# Mutating an antibody Fv against a DUF6455 protein

The target was the DUF6455 domain-containing protein from Stappia albiluteola.

Target sequence: MDRMSEKASLMGRMITTVGAIDHIPTSQSGDGQLRRAATRCMGCGKPGECAEWLEEHQAGADHAPGFCPNGALFDEWKTAG

Starting Fv, numbered sequentially along each chain: VH: QVQLLESGAELARPGASVKLSCKASGYIFILYYMQWVRQRPGQGLEWIGAIDLYSGRTRYSQKFKGKATLTADTSSSTASMQLSSLASEDSAVYYCARLQYRNDYWGQGTSVTVSS VL: DIQMTQSPSSLSASLGGKVTITCKANQDISNKLAWYQHKPGKGPRLLIYYASRLQSGISSRFSGSGSGRDYSFSISNLEPEDAATYYCLQLYKSPYTFGGGTKLEIK

Computed backbone of the complex, before any changes:
Amino acid sequence: MDRMSEKASLMGRMITTVGAIDHIPTSQSGDGQLRRAATRCMGCGKPGECAEWLEEHQAGADHAPGFCPNGALFDEWKTAG
Amino acid sequence: QVQLLESGAELARPGASVKLSCKASGYIFILYYMQWVRQRPGQGLEWIGAIDLYSGRTRYSQKFKGKATLTADTSSSTASMQLSSLASEDSAVYYCARLQYRNDYWGQGTSVTVSS
Amino acid sequence: DIQMTQSPSSLSASLGGKVTITCKANQDISNKLAWYQHKPGKGPRLLIYYASRLQSGISSRFSGSGSGRDYSFSISNLEPEDAATYYCLQLYKSPYTFGGGTKLEIK
Repeated sequence: MDRMSEKASLMGRMITTVGAIDHIPTSQSGDGQLRRAATRCMGCGKPGECAEWLEEHQAGADHAPGFCPNGALFDEWKTAG
Repeated sequence: QVQLLESGAELARPGASVKLSCKASGYIFILYYMQWVRQRPGQGLEWIGAIDLYSGRTRYSQKFKGKATLTADTSSSTASMQLSSLASEDSAVYYCARLQYRNDYWGQGTSVTVSS
Repeated sequence: DIQMTQSPSSLSASLGGKVTITCKANQDISNKLAWYQHKPGKGPRLLIYYASRLQSGISSRFSGSGSGRDYSFSISNLEPEDAATYYCLQLYKSPYTFGGGTKLEIK
């Protein structure tokens, strides 16, 4: 499995699991936020913990786990939009 | 709009296998798990298992290990469950479901009848 | 595996009344519990998620409470349409598990 594709998939699944998928801004600023979020995931040293957390939260969660570098961004999307 | 459309009713003989399908539409298939649930006549709901639609990884209730096999085809957005070595106690209505933080969706149910 | 003990298994109540159903888990499930209504010929319907949060489009006559291992679900001002079987489902750790169900009859 391509490491880039794996981390992109984990990010998309995290956005979905925390209920932020329908709150991603559709503007150019939203595109920039999403690119920065992907960069944070590429630098995240915890893809195994992420995958395990996602498996444990198949039905959803209010917030991303504490180790997720994008937790604050996802929370912001849910309140702004 | 999200829809989960299950395959039609099945009539099978003891010892046979059947494959039930659940076609998803209206959302990005690989971002979710698909859950499977059954209800035998006069009995409660039982969780069977789930499949990660991206990786194909599965989890099963202990009762259904060896009985149910979950698969998915991302190109057709279809999740499937094969039930093997059918017996009369496998007669039930089977549901697929996408259980996600308040975004809960269920198929209409597939009736499986196992008769001698 | 997490076991959910739901009680009572059945009950009968009068129109306009109130009923309460309980589920007890054999370990802390951190409010990761949903309540479903199930009627013959239809798929289950989500009423309450996260133990106490009312699903969109569901009457406020339905409510949920509890924490840790002990959870309750109530229906107030009972209507004829409330006749159904109700289930809790723990969503804390896979394998997910349903309670045994409560069949509610309206007399």

All structures and outcomes here were predicted by computation and have no experimental support.

## The charged contacts and light CDR3

Round 1 combined heavy D52F + heavy Q100T + light K32L + light Y50L, and the calculation disfavored it relative to the starting design. The mutant could not be placed reliably on the target. Beforehand, heavy Asp52 had formed a salt bridge with target Arg13, and heavy Gln100 had hydrogen-bonded to the backbone of target Thr16. Light Tyr50 had rested against target Asp62, while light Lys32 only grazed the target. Losing polar partners may have hurt, but no single mutation could be blamed.

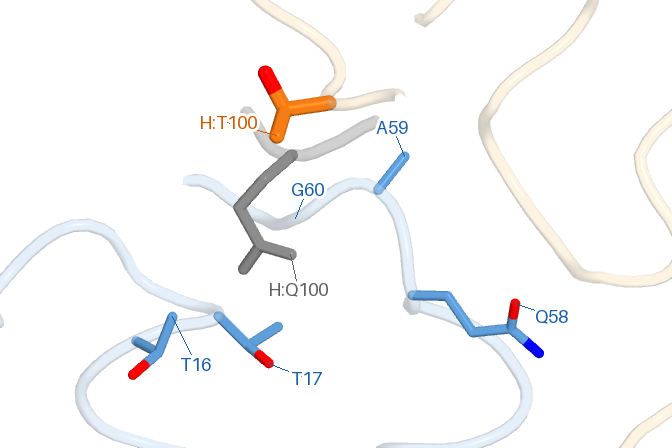
Heavy Q100T, with the old side chain in gray, the new one in orange, and target Thr16, Thr17, Gln58, Ala59 and Gly60 in blue. In every panel, a dashed line is a polar contact in that particular model; the discussion ignores those that don't recur across predictions.

Round 2 tried heavy R57D in CDR2, which was less likely to bind than the start, by the model. Heavy Arg57 had made a salt bridge with target Glu55, and with aspartate there no dependable complex emerged. The charge reversal probably turned an attraction into a repulsion.

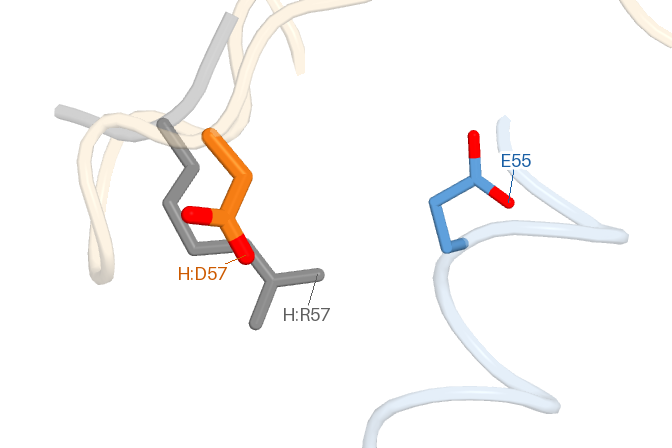
Heavy R57D beside target Glu55.

Round 3, light Y96R in CDR3, was inferior by the score. Light Tyr96 had lain against target Gln58, whereas the arginine mutant had no well-defined binding mode. A flexible, charged side chain may have been a poor substitute for the flat face of a ring.

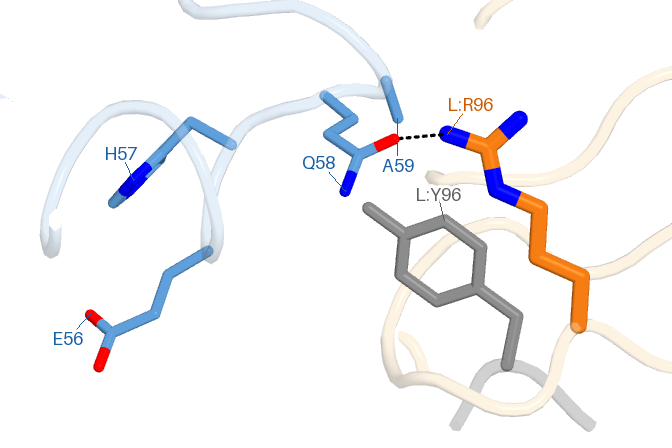
Light Y96R with target Glu56, His57, Gln58 and Ala59.

Round 4 made light S94L in the same loop. It was strongly favored by the calculation and became the best design so far. Light Ser94 had only brushed target Gln58, but leucine settled against target Glu55. Elsewhere, light Lys32 gained a hydrogen bond to target His57, and light Tyr96 lost its close contact with target Gln58. Glutamate has a hydrocarbon stem beneath its charged tip, and covering that stem may have been what leucine offered.

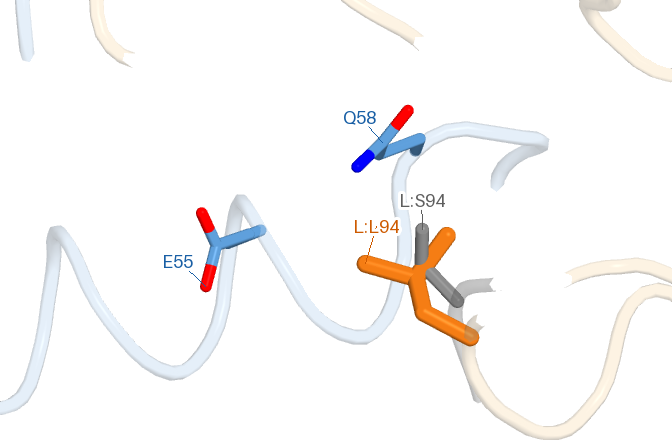
Light S94L with target Glu55 and Gln58.

## The two CDR3 loops around target Ala59

Round 5 brought in heavy Q100L + light L91V + light Y92G + light Y96W. The result was superior by the score, and all four mutations were carried forward. Heavy Gln100, which by then hydrogen-bonded to the backbone of target Gln58, gave way to a leucine lying against target Thr16 and Ala59. Light Trp96 covered target Gln58 and Ala59, which the tyrosine had been only skimming. Light Val91 kept the contact with target Ala59, and light Gly92 gave up a marginal one with target Glu56. Better nonpolar packing around this target loop was a plausible explanation, though the credit belonged to the set.

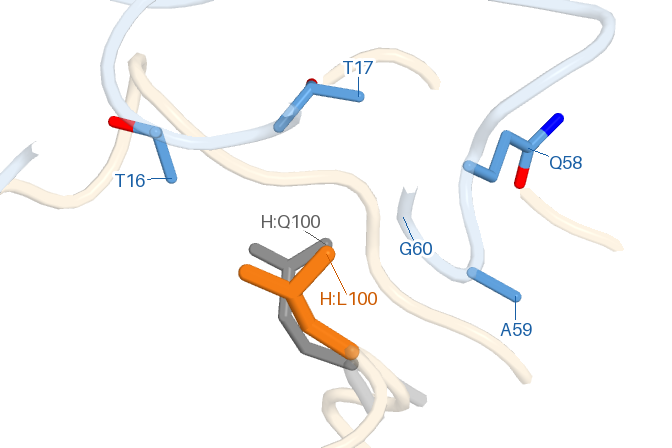
Heavy Q100L among target Thr16, Thr17, Gln58, Ala59 and Gly60.

Round 6, heavy L100R + light V91L + light G92H + light W96Y, was about level by the score and was not kept. Heavy Arg100 lay against target Thr16 and hydrogen-bonded to its backbone, but lacked leucine's contact with target Ala59. Light Leu91 still met that alanine, light Tyr96 held only target Gln58, and light His92 just reached target Glu56. The new hydrogen bond may have offset the lost packing, and the region appeared to accept more than one combination.

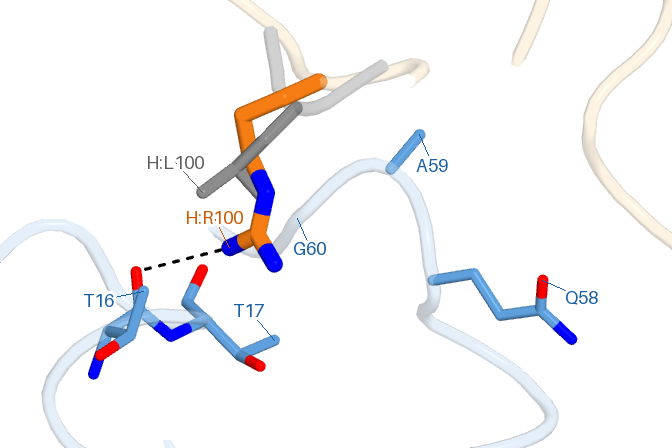
Heavy L100R near target Thr16, Gln58 and Ala59.

Round 7 changed the heavy chain by R59N + L99A + L100S + Y101F, giving what was expected to be a much weaker binder. In CDR2, heavy Arg59 had both packed and formed a salt bridge with target Glu55, and asparagine did neither. Heavy Ser100 made only glancing contacts where leucine had pressed against target Thr16 and Ala59. Heavy position 99 stayed marginal, while heavy Phe101 kept the backbone hydrogen bond with target Ala59 but lost target Gly60. The losses at heavy positions 59 and 100 looked the likeliest causes, although neither was isolated.

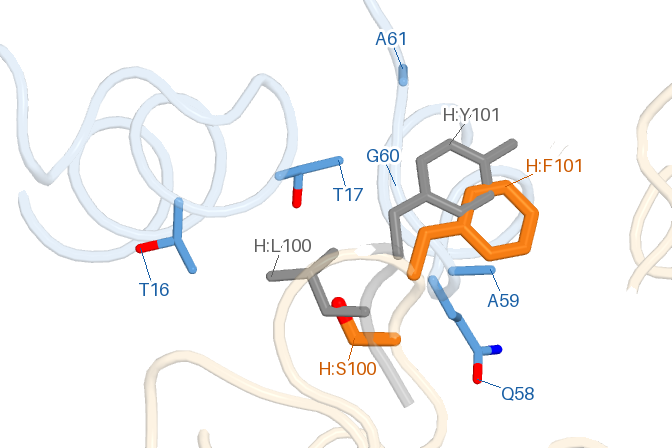
Heavy Y101F and L100S near target Thr16, Gln58, Ala59 and Gly60.

Round 8 tested light L94F, which the calculation strongly disfavored. Phenylalanine kept leucine's contact with target Glu55 and added one with target Gln58. However, heavy Tyr33 lost its packing against target Leu54 and Glu55, along with its hydrogen bond to the Glu55 backbone. The bulkier ring seemed to gain its extra contact at the expense of the heavy chain's fit.

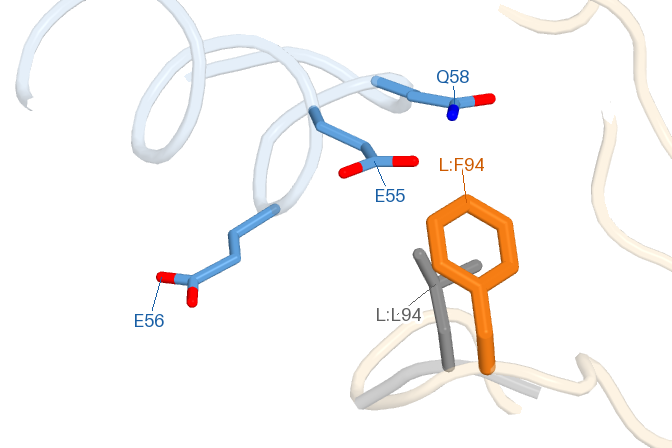
Light L94F with target Glu55, Glu56 and Gln58.

In round 9, heavy L100I was about as likely to bind as the best design so far, by the model, and leucine stayed. Both isomers lay against target Thr16 and Ala59, suggesting that the position of the branch mattered little here.

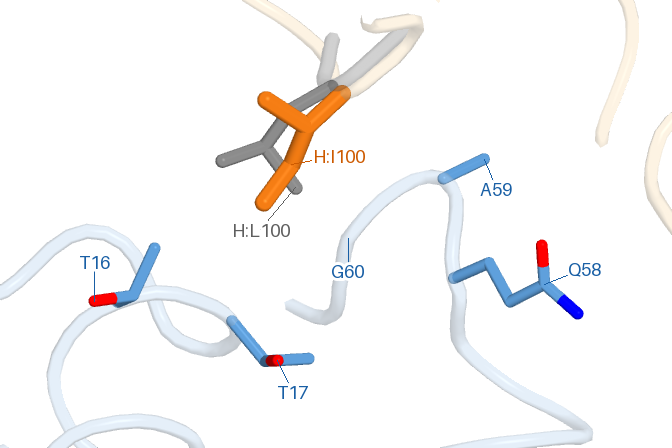
Heavy L100I near target Thr16, Gln58 and Ala59.

Round 10 took heavy Y101F on its own. The calculation neither favored nor disfavored it, so tyrosine was retained. The ring still met target Ala59, and the hydrogen bond to that residue survived, as it joined two backbones and needed no hydroxyl. Contact with target Gly60 disappeared, as did the bond from light Lys32 to target His57, while heavy Tyr54 gained packing and a hydrogen bond at target Glu6. This result pointed toward the other three mutations, or their combination with this one, as the cause of the drop in round 7.

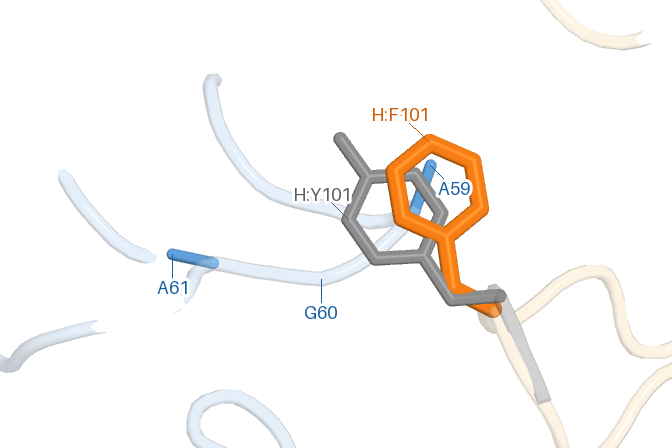
Heavy Y101F with target Ala59, Gly60 and Ala61.

## Heavy CDR1 and CDR2 and the neighboring loops

Round 11, heavy Y32G in CDR1, was expected to be a weaker binder. Heavy Tyr32 had leaned on target Thr16, whereas glycine managed only a faint contact with target Arg13. Removing the ring probably uncovered part of the target helix and may also have loosened the antibody loop.

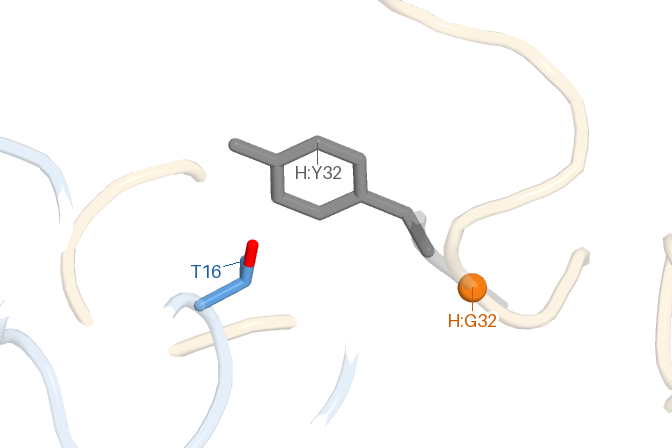
Heavy Y32G beside target Thr16.

Round 12 combined heavy L31G + heavy Y54H + heavy Y101K + light W96S and was far inferior by the score. No trustworthy complex was predicted, so only the old contacts could be read. Heavy Leu31 had covered target Gly12 and Arg13, heavy Tyr54 had met target Ser9, and heavy Tyr101 and light Trp96 had both lain against target Ala59. Replacing so much nonpolar surface at once probably undermined both parts of the site, with each mutation's share unknown.

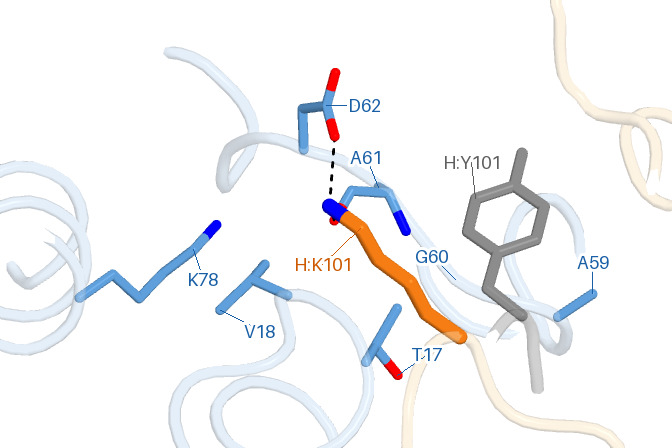
Heavy Y101K near target Thr17, Ala59, Gly60 and Asp62.

Round 13 tried light L94I, which was roughly equal by the score and was not adopted. Isoleucine sat against target Glu55 as leucine had, consistent with a preference for a medium-sized aliphatic side chain.

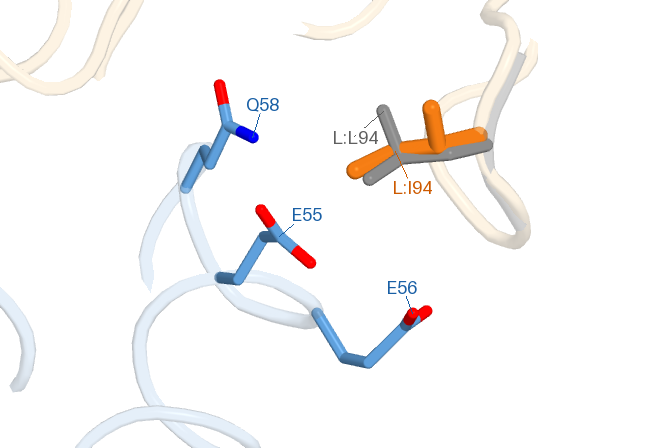
Light L94I with target Glu55, Glu56 and Gln58.

In round 14, heavy R57L + heavy L100S + light R53V + light L94F was much less likely to bind, by the model. The mutant found no convincing position on the target. The set removed the salt bridges from heavy Arg57 to target Glu55 and from light Arg53 to target Asp62, and shortened the side chain that had met target Thr16 and Ala59. Since light L94F had been very costly alone, this round could not establish the cost of the others.

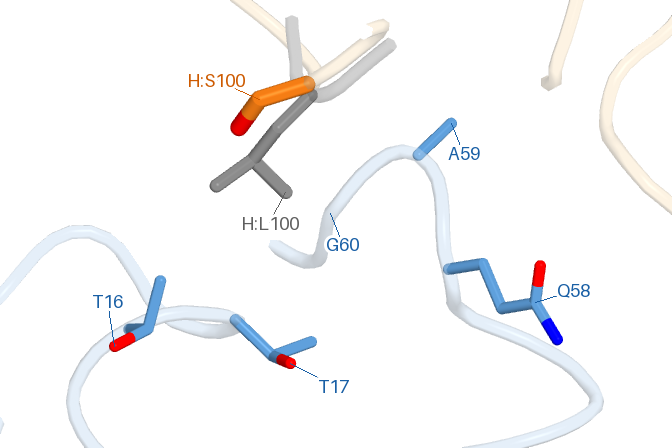
Heavy L100S near target Thr16, Gln58 and Ala59.

Round 15 made heavy L53T in CDR2. It was expected to be a stronger binder and became the best design so far. Neither leucine nor threonine made a lasting contact with the target, so the contacts did not explain the gain. An indirect effect on the loop bearing heavy Asp52 and Tyr54 was one possibility.

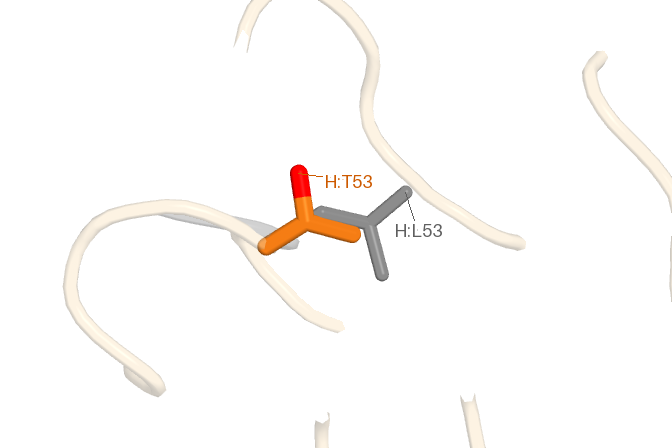
Heavy L53T, with no target residue near enough to be drawn.

## The side chains around target Glu55

Round 16, light L94K, was strongly disfavored by the calculation. Lysine still lay against target Glu55 and added a hydrogen bond to its backbone. Meanwhile, heavy Arg59 lost a salt bridge with target Glu56, and light Lys32 lost its hydrogen bond to target His57. Despite the acidic surface, the lysine formed no salt bridge of its own, and its charge may have disturbed a patch already served by the heavy-chain arginines.

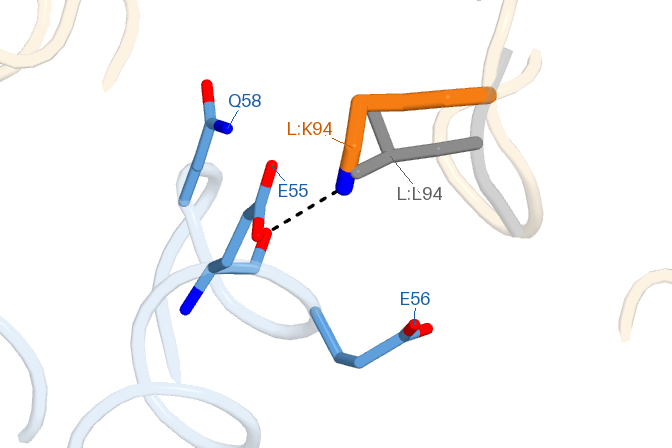
Light L94K with target Glu55, Glu56 and Gln58.

Round 17 tested light L94T, which was inferior by the score. Leucine's packing against target Glu55 was replaced by a backbone hydrogen bond with target Glu56, and light Tyr50 gained a bond to the backbone of target Gly60. These additions apparently did not repay the lost packing. Like the original serine, threonine seemed too small and polar for the position.

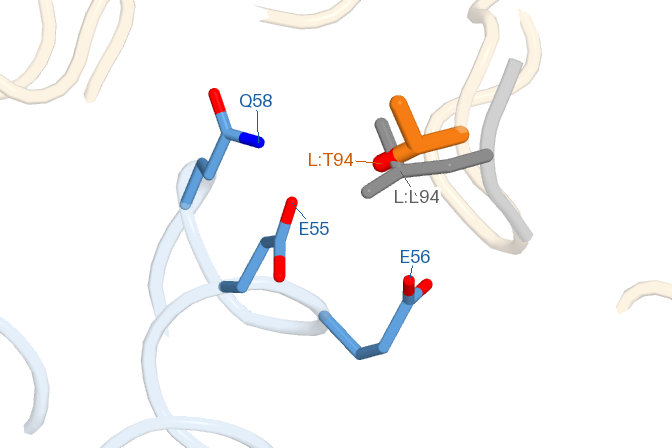
Light L94T with target Glu55, Glu56 and Gln58.

In round 18, heavy Y33M in CDR1 was expected to be a far weaker binder. Heavy Tyr33 had spanned target Leu54, Glu55 and Gln58 and hydrogen-bonded to the Glu55 backbone. Methionine, with neither ring nor hydroxyl, retained only target Gln58. The same tyrosine contacts had vanished in round 8, which strengthened the inference that they were central to the interface.

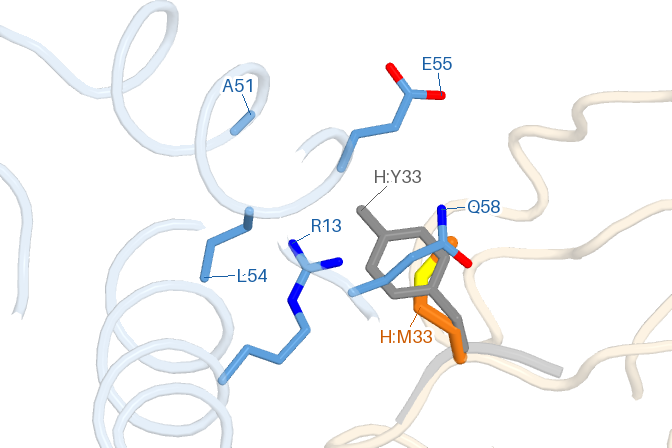
Heavy Y33M with target Arg13, Ala51, Leu54, Glu55 and Gln58.

## The whole interface

The best design overall came from round 15 and carried heavy L53T + Q100L with light L91V + Y92G + S94L + Y96W. It was far superior to the start by the score, and its interface was predicted with confidence.

Final Fv: VH: QVQLLESGAELARPGASVKLSCKASGYIFILYYMQWVRQRPGQGLEWIGAIDTYSGRTRYSQKFKGKATLTADTSSSTASMQLSSLASEDSAVYYCARLLYRNDYWGQGTSVTVSS VL: DIQMTQSPSSLSASLGGKVTITCKANQDISNKLAWYQHKPGKGPRLLIYYASRLQSGISSRFSGSGSGRDYSFSISNLEPEDAATYYCLQVGKLPWTFGGGTKLEIK

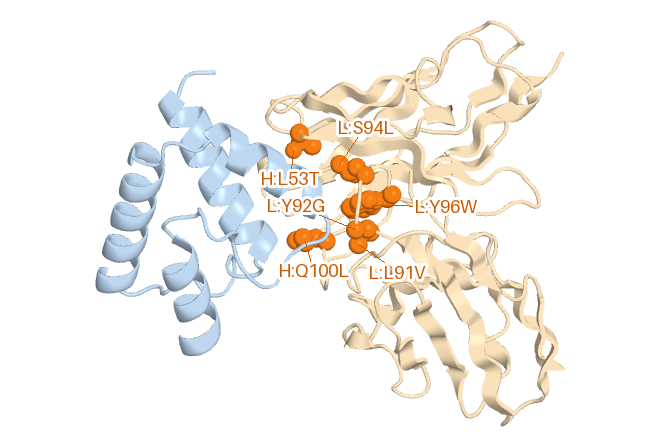
The final complex, with the target in pale blue, the Fv in pale orange, and side chains that differ from the start as orange spheres.

The predictions favored a binder that surrounded target Glu55 with both packing and positive charge. The clearest preferences were tyrosine at heavy position 33, for its ring and hydrogen bond, and leucine or isoleucine at light position 94. Heavy Arg57 and Arg59 supplied the salt bridges, though only Arg57 was tested alone.

Around target Gln58 and Ala59, the favored design used the nonpolar surfaces of heavy Leu100, light Val91 and light Trp96, with hydrogen bonds from heavy Gln35 and the backbone of heavy Tyr101. This region tolerated isoleucine at heavy position 100 and phenylalanine at 101. Along the target's N-terminal helix, the predictions favored keeping the ring of heavy Tyr32 against target Thr16. Packing by heavy Leu31 and Tyr54 also persisted, as did the salt bridges from heavy Asp52 to target Arg13 and from light Arg53 to target Asp62, but these residues were mutated only in groups. Threonine was preferred to leucine at heavy position 53 without any direct contact.

The predictions argued against an acid at heavy position 57, arginine at light position 96, removing the rings at heavy positions 32 and 33, and a small polar, aromatic or positively charged residue at light position 94. An extra contact or hydrogen bond was generally a poor trade, by the model, when it cost the existing fit around target Glu55.